Designing a minibinder against the flagellar protein FliT

The target was the flagellar protein FliT from Clostridium cavendishii DSM 21758.

Target sequence: MDNLLEELLIEYRNISLKLIEDLNQDKYEFLEQGLERKDAIQQEIDGLNFSKDKFIELSKNLELETINNKLYEITMIKRNEAKDELTKINKTRQMRNNYNTANKTISFFNAEI

Starting binder: SIREEARRAVREYRRAKEELESSGSPSEDVLELLAVGAILALVYLAVSIVRFFNRYFRRFLSQ

A model of the two together, with the target as the first chain:
Amino acid sequence: MDNLLEELLIEYRNISLKLIEDLNQDKYEFLEQGLERKDAIQQEIDGLNFSKDKFIELSKNLELETINNKLYEITMIKRNEAKDELTKINKTRQMRNNYNTANKTISFFNAEI
Amino acid sequence: SIREEARRAVREYRRAKEELESSGSPSEDVLELLAVGAILALVYLAVSIVRFFNRYFRRFLSQ
């Protein structure tokens, strides 16, 4: 039980480290697979019986809190960059659609975002 | 559900990236799909991180 917990937490950390590296390089190919595996790991941990002291010891040794904070930070930075790109696209599209005078179409697409 | 929407977003991101790489001159539609897909996938990742943190770190480490 405790050995399985350690193996799961090590894999969880390694996936987080890979995602940090990938996002820093604007690589998204692994993102879906990494998310699916992280969710599966969390479900496996939820099904285990383990001591709180062992979890705390492993989490400290693996630096899980620090690594999760780093991953969250880069995730939000990249999300904001994508939002800025979407804003640029919408501004360009709005100027072109105004030239074509197709106001009804613009309202539909803008409402969905 | 949020999980299903995030999986759809990642698939759409992947398709848009393949079109970007094959075309070399991306349309506004391809760029929009990339941005929307990235946003949704990254929001789901952020939610997954927060859920893990609240589930295990807040309960165990804040005692």

Every structure and binding outcome described here was computed, and none was measured experimentally.

We begin with L31R and V43T, in the binder's second helix, which together sent computed binding up. Arg31 kept the leucine's contact with target Ile89 and added a salt bridge to Glu85. Val43 had only grazed target Arg79, whereas threonine's hydroxyl allowed a hydrogen bond. Either could have helped, and both entered the parent sequence, the best design so far.

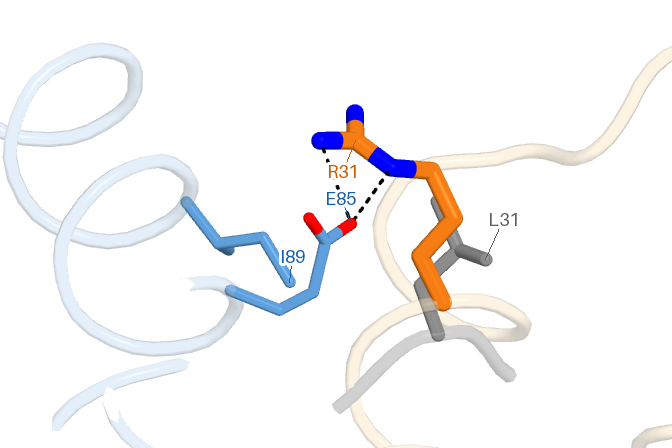
L31R beside target Glu85 and Ile89, with the old side chain gray, the new one orange and target residues blue. The close-ups each come from a single predicted structure, whose polar contacts are dashed; the discussion ignores those that don't recur across predictions.

The second round, V50T in the same helix, was predicted to be tolerated. Valine had rested against target Tyr72, and the more polar threonine hardly reached it, suggesting that this contact mattered little. Without a gain, the parent sequence stayed.

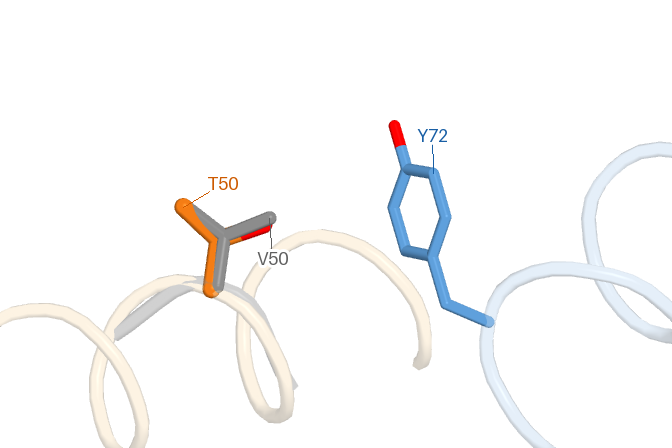
V50T with target Tyr72.

With F57L, near that helix's far end, computed binding went down. Phenylalanine had lain against target Phe55, Ser59, Leu64 and Glu65, while the smaller leucine found no lasting partner, probably for lack of reach. Phe57 remained.

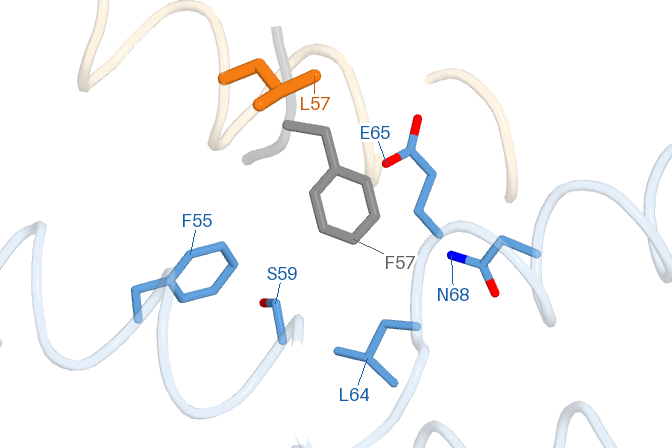
F57L with target Phe55, Ser59, Leu64 and Glu65.

Next came L42I, midway along the helix, and it was predicted to be severely damaging. Leucine had nestled among target Leu23, Tyr28, Thr75, Lys78 and Arg79, but the isoleucine variant could not be placed reliably. Isoleucine branches closer to the backbone, so shape may be decisive here. Leu42 stayed.

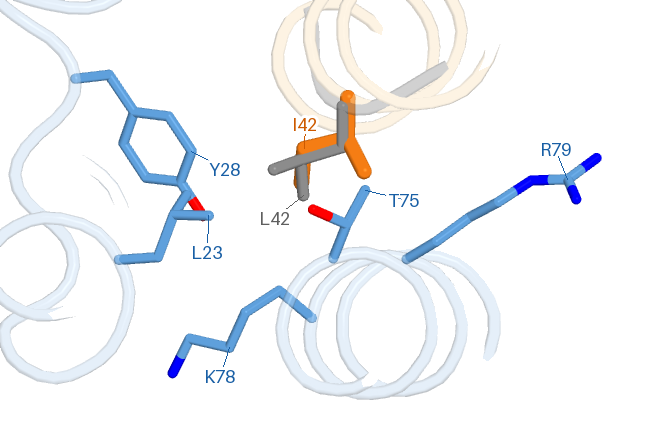
L42I with target Leu23, Tyr28, Thr75, Lys78 and Arg79.

Round five combined A41I, A46L, S48Q and Y56I in the second helix, and computed binding rose. Where alanine had skimmed target Leu31, Ile41 met Leu31 and Leu35. Leu46 extended a contact with target Tyr72 to Thr75, Met76 and Arg79, and Gln48 reached target Lys38. Ile56 gave up tyrosine's hydrogen bonds to target Gln42 and Asp46 but lay against Ile45, Phe50 and Phe55. Better hydrophobic filling is a plausible reason, though no replacement was isolated. All four were carried forward.

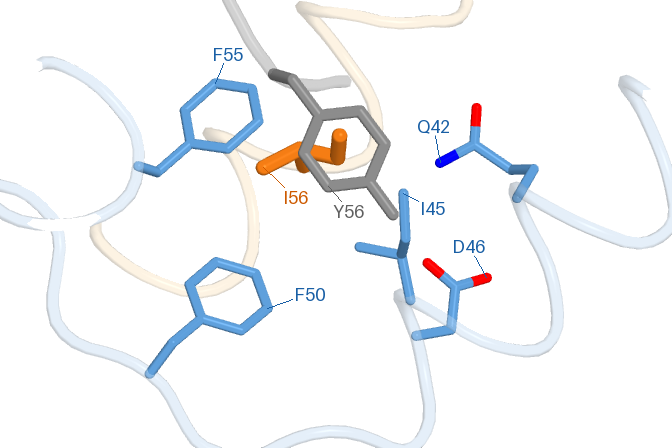
Y56I with target Gln42, Ile45, Asp46, Phe50 and Phe55.

The set E28F, R31Y, Q48N and I49L was predicted to be damaging and was discarded. Phe28 traded salt bridges with target Arg93 and Arg96 for contact with Thr92, and Tyr31 lost the bridge to target Glu85. Asn48 left target Lys38 for Leu35 and a hydrogen bond to Asp39, while Leu49 kept isoleucine's partners. The lost charge pairs may explain the decline.

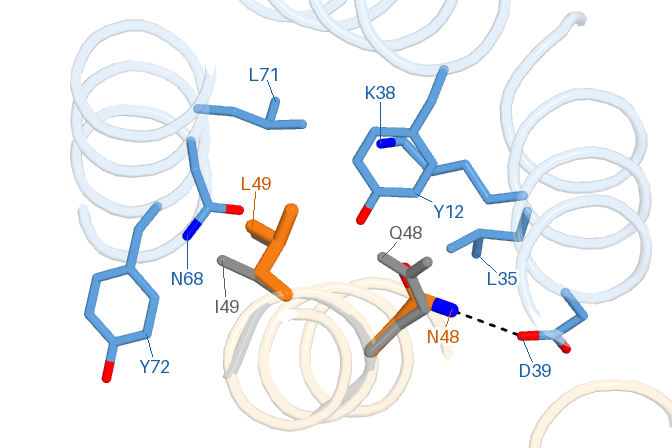
I49L and Q48N with target Leu35, Lys38, Asp39, Asn68, Leu71 and Tyr72.

F57W left computed binding about level and was not adopted. Tryptophan touched target Lys52, Phe55 and Ile56, just as phenylalanine did in this parent sequence. Apparently either aromatic ring could span a gap that leucine could not.

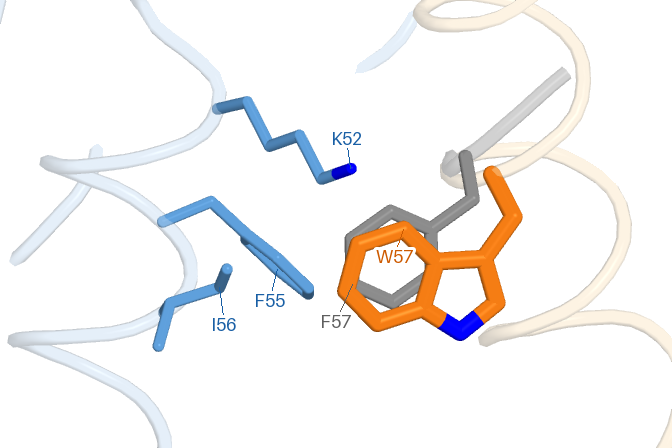
F57W with target Lys52, Phe55 and Ile56.

When I41F and F60Y were made together, computed binding fell sharply. Phe41 touched target Tyr28 and Leu31 instead of Leu31 and Leu35. Tyr60, near the binder's tail, kept target Lys52 but exchanged Phe50 and Ser51 for Phe55. Binder Leu42 also lost target Tyr28. This round alone could not apportion the blame, and the pair was dropped.

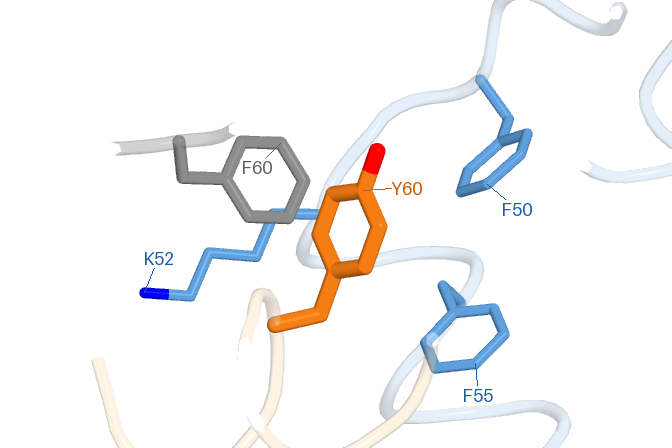
F60Y with target Phe50, Lys52 and Phe55, the old binder overlaid on the new pose.

A35L with Y44W, both in the second helix, was predicted to be tolerated. Leucine added target Ala82 and Leu86 to alanine's contact with Glu85. Tryptophan, like tyrosine, leaned on target Leu35 and hydrogen-bonded to Asp39. The extra bulk brought no net benefit, so neither was kept.

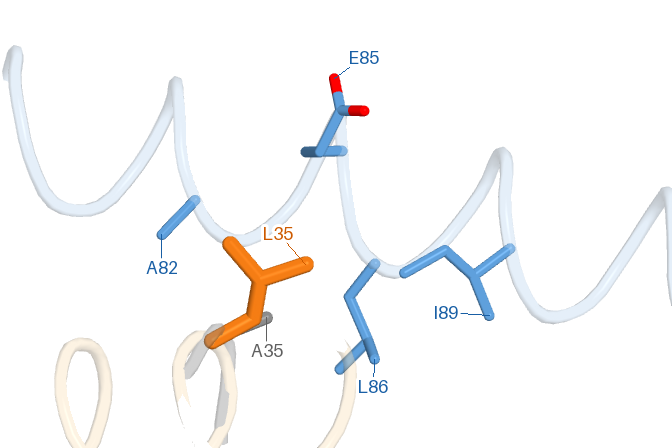
A35L with target Ala82, Glu85, Leu86 and Ile89.

Round ten brought V10A, K17R, I49A and R59P, and computed binding dropped steeply. In the first helix, Ala10 still touched target Glu32, but Arg17 lost lysine's salt bridge to Glu29. Ala49 surrendered target Leu71 and Tyr72, leaving a backbone hydrogen bond to Asn68. Pro59 lost arginine's hydrogen bonds to the target backbone and may have distorted its own helix. With several possible causes, the whole set was rejected.

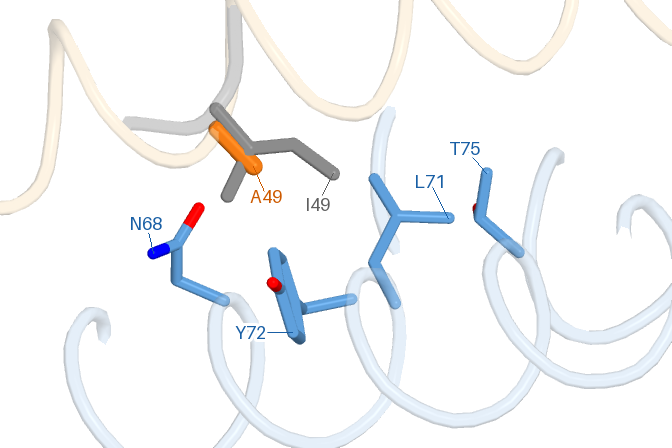
I49A with target Asn68, Leu71 and Tyr72.

R7Q, in the first helix, made little difference to computed binding. A hydrogen bond replaced the salt bridge to target Glu36, so the charge seemed dispensable. The parent sequence kept Arg7.

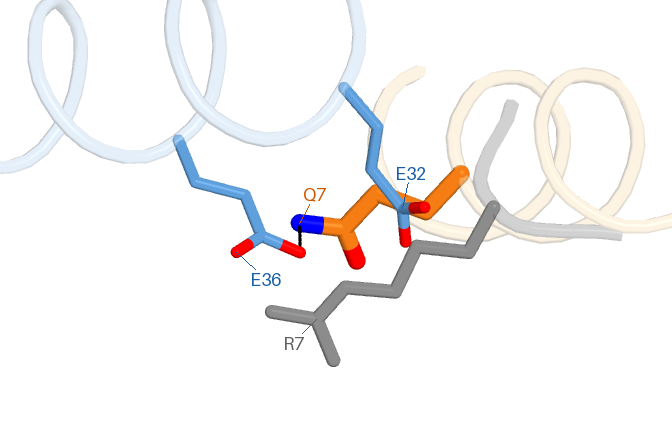
R7Q with target Glu32 and Glu36.

The prediction for L45Y, in the middle of the second helix, was that it would be damaging. Tyrosine retained target Leu35, Leu71 and Thr75 and added Leu19, Leu23 and Leu31. However, the binder shifted and lost contacts elsewhere, including its Lys17 bridge to target Glu29. A large, polar-tipped ring may fit poorly among these leucines, and Leu45 stayed.

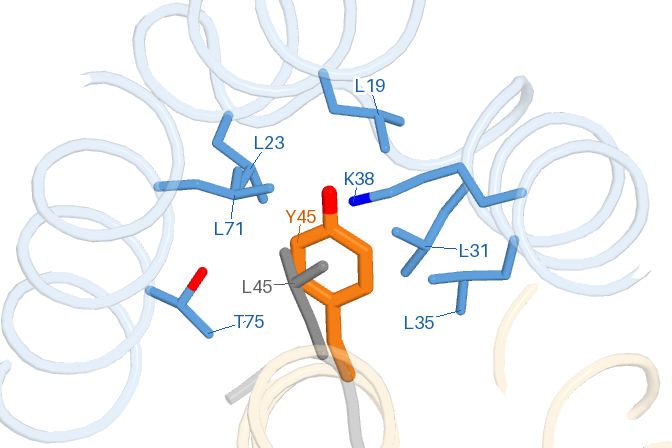
L45Y with target Leu19, Leu23, Leu31, Leu35, Leu71 and Thr75.

F60Y on its own was predicted to be advantageous and joined the parent sequence. Tyrosine kept target Phe50 and Lys52 and reached Phe55 in place of Ser51. The binder shifted, losing the Lys17 bridge but bringing its Ile41, Tyr44 and Leu45 against target Tyr28, Leu31 and Leu23, respectively. That repacking may explain the gain. In hindsight, round eight's loss pointed to I41F, alone or in combination.

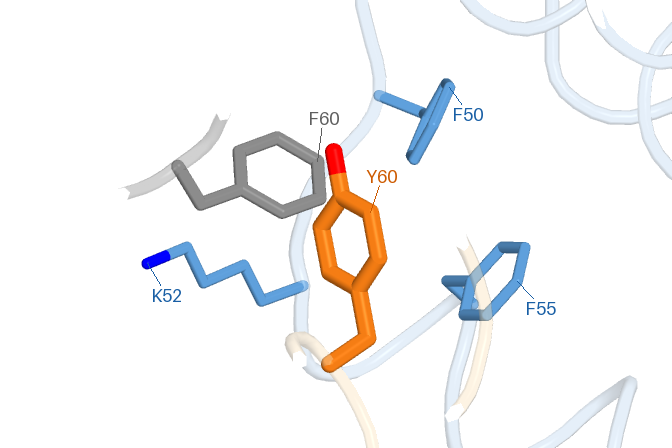
F60Y with target Phe50, Lys52 and Phe55, the old binder superimposed on the new pose.

Together, I41V, L45Y, L46I and L61I were predicted to be highly damaging. Binder Ile41, Leu45 and Leu46 had covered the target from Tyr28 across to Arg79, while Leu61 had no regular partner. The variant gave no dependable complex to interpret, although L45Y had already been unfavorable alone. None was retained.

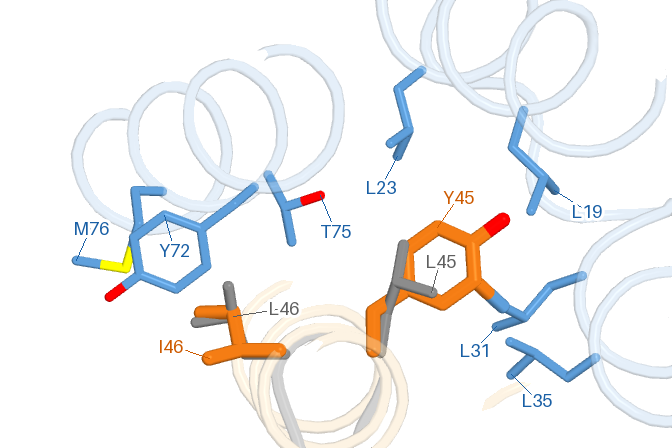
L46I and L45Y with target Leu23, Leu31, Leu35, Tyr72, Thr75 and Met76.

After A38I, in the second helix, computed binding went far down. Alanine had just brushed target Tyr28 and Ala82, and isoleucine pressed against both. Meanwhile, binder positions 41, 44 and 45 lost their recently gained contacts. The small residue probably let the helix sit close, and it stayed.

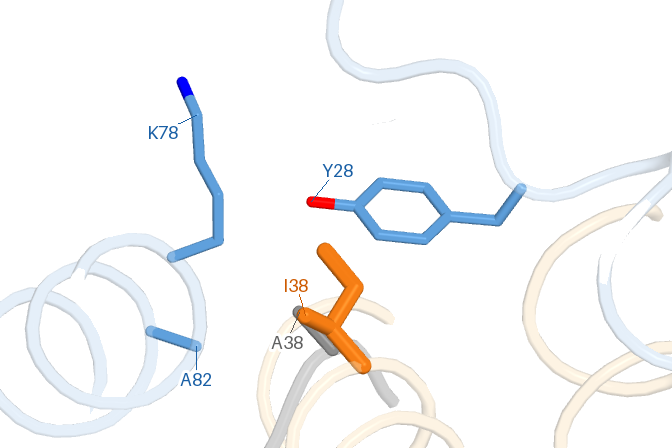
A38I with target Tyr28, Lys78 and Ala82.

Round sixteen, with R3Y, K17L, A38E and L61H, also lowered computed binding greatly and was set aside. Tyr3 lost the salt bridge to target Asp39, while Leu17 and His61, like their predecessors, made little or no contact. Glu38 pushed against target Tyr28, and the binder moved. Crowding at position 38 would again fit, but the lost bridge could also have contributed.

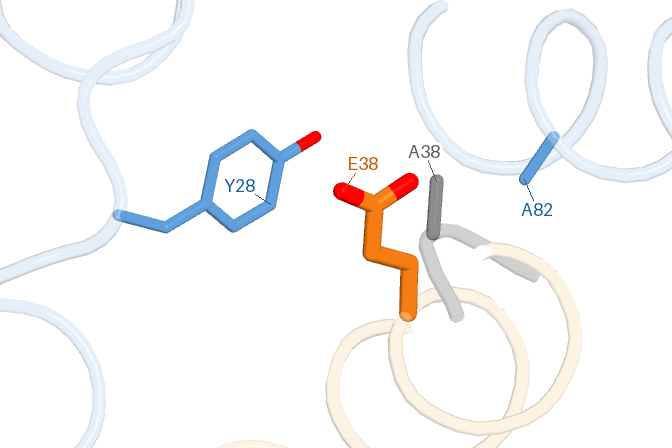
A38E with target Tyr28 and Ala82.

Y44W, now tried alone, was predicted to be damaging. Tryptophan kept target Leu35 and hydrogen-bonded to Asp39, but lost tyrosine's contact with Leu31 as the binder shifted. Its earlier tolerance had come alongside A35L and before F60Y, so the effect likely depended on context. Tyr44 remained.

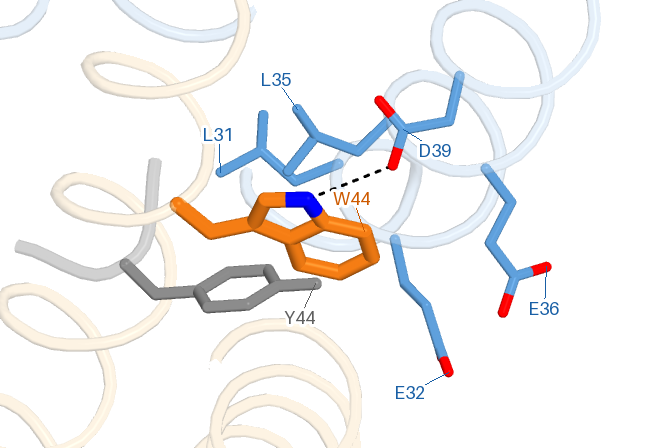
Y44W with target Leu31, Leu35 and Asp39.

Computed binding fell a long way with R31L, L46G, I49S and L61W, which were not kept. Leu31 could not bridge to target Glu85, and Trp61 found no stable partner. Gly46 scarcely reached the target surface that leucine had covered, and Ser49 left target Leu71 and Tyr72 for Asn68. Stripped hydrophobic contacts, and glycine's tendency to loosen helices, were plausible causes.

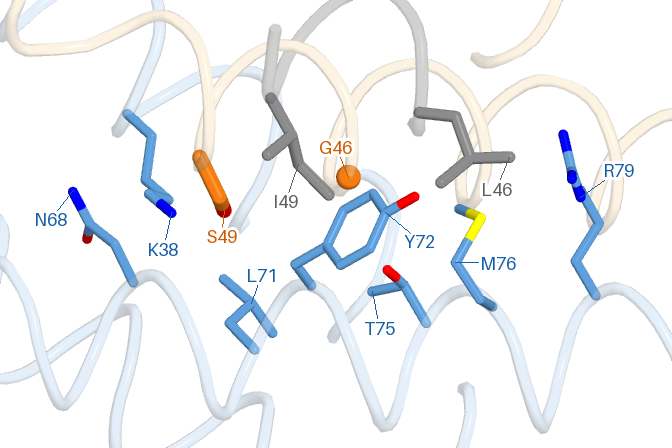
I49S and L46G with target Asn68, Leu71, Tyr72, Thr75, Met76 and Arg79.

The pair R31I and E32Q, early in the second helix, was predicted to be strongly damaging and was rejected. Ile31 lost target Glu85 and Ile89, and Gln32 touched Ile89 instead of bridging to Arg93. The binder shifted, and its Glu28 lost target Arg93 too, suggesting that these charges had jointly anchored this end.

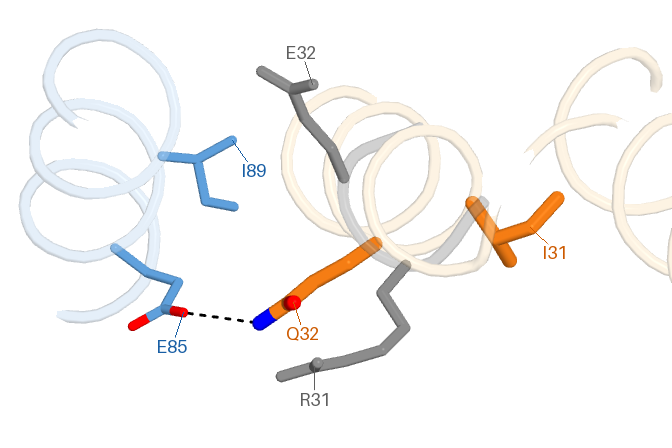
E32Q and R31I with target Glu85 and Ile89, the old binder overlaid on the new pose.

The best design overall was therefore that of round thirteen, carrying L31R, A41I, V43T, A46L, S48Q, Y56I and F60Y. Its predicted binding was far better than the starting binder's, and its interface was modelled with confidence.

Final binder: SIREEARRAVREYRRAKEELESSGSPSEDVRELLAVGAILILTYLLVQIVRFFNRIFRRYLSQ

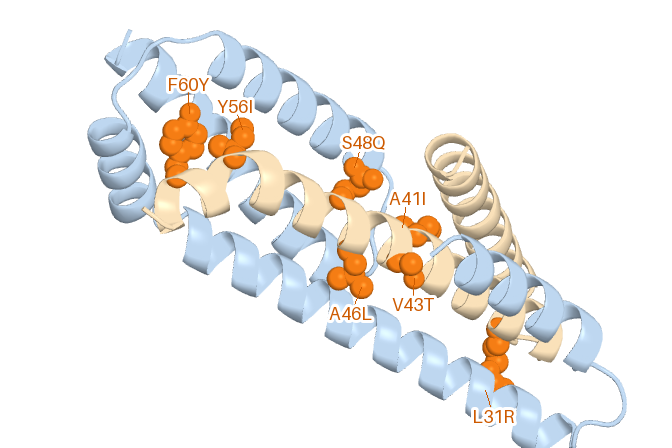
The final complex, target pale blue and binder pale orange, with side chains that differ from the start as orange spheres.

So what does this target want? The predictions favor a long helix with a closely fitted hydrophobic middle. Binder Leu42 and Leu45 had the most direct support, facing the target surface around Leu23, Tyr28 and Thr75, with Tyr44 against target Leu31 and Leu35. Binder Ile41, Leu46 and Ile49 completed that face, though they were changed only in groups.

At one end, the predictions favor aromatic rings near target Phe55, with phenylalanine or tryptophan at binder position 57 and tyrosine at 60. At the other, they favor complementary charges, binder Arg31 for target Glu85 and binder Glu28 and Glu32 for target Arg93, again on evidence from combined replacements. Binder positions 7 and 50 were more forgiving.

They argue against enlarging binder Ala38, putting isoleucine at 42, adding rings at 41 or 45, or shrinking Phe57 to leucine. A side chain that gained contacts often cost its neighbors theirs, so the fit of the whole helix seemed to matter most.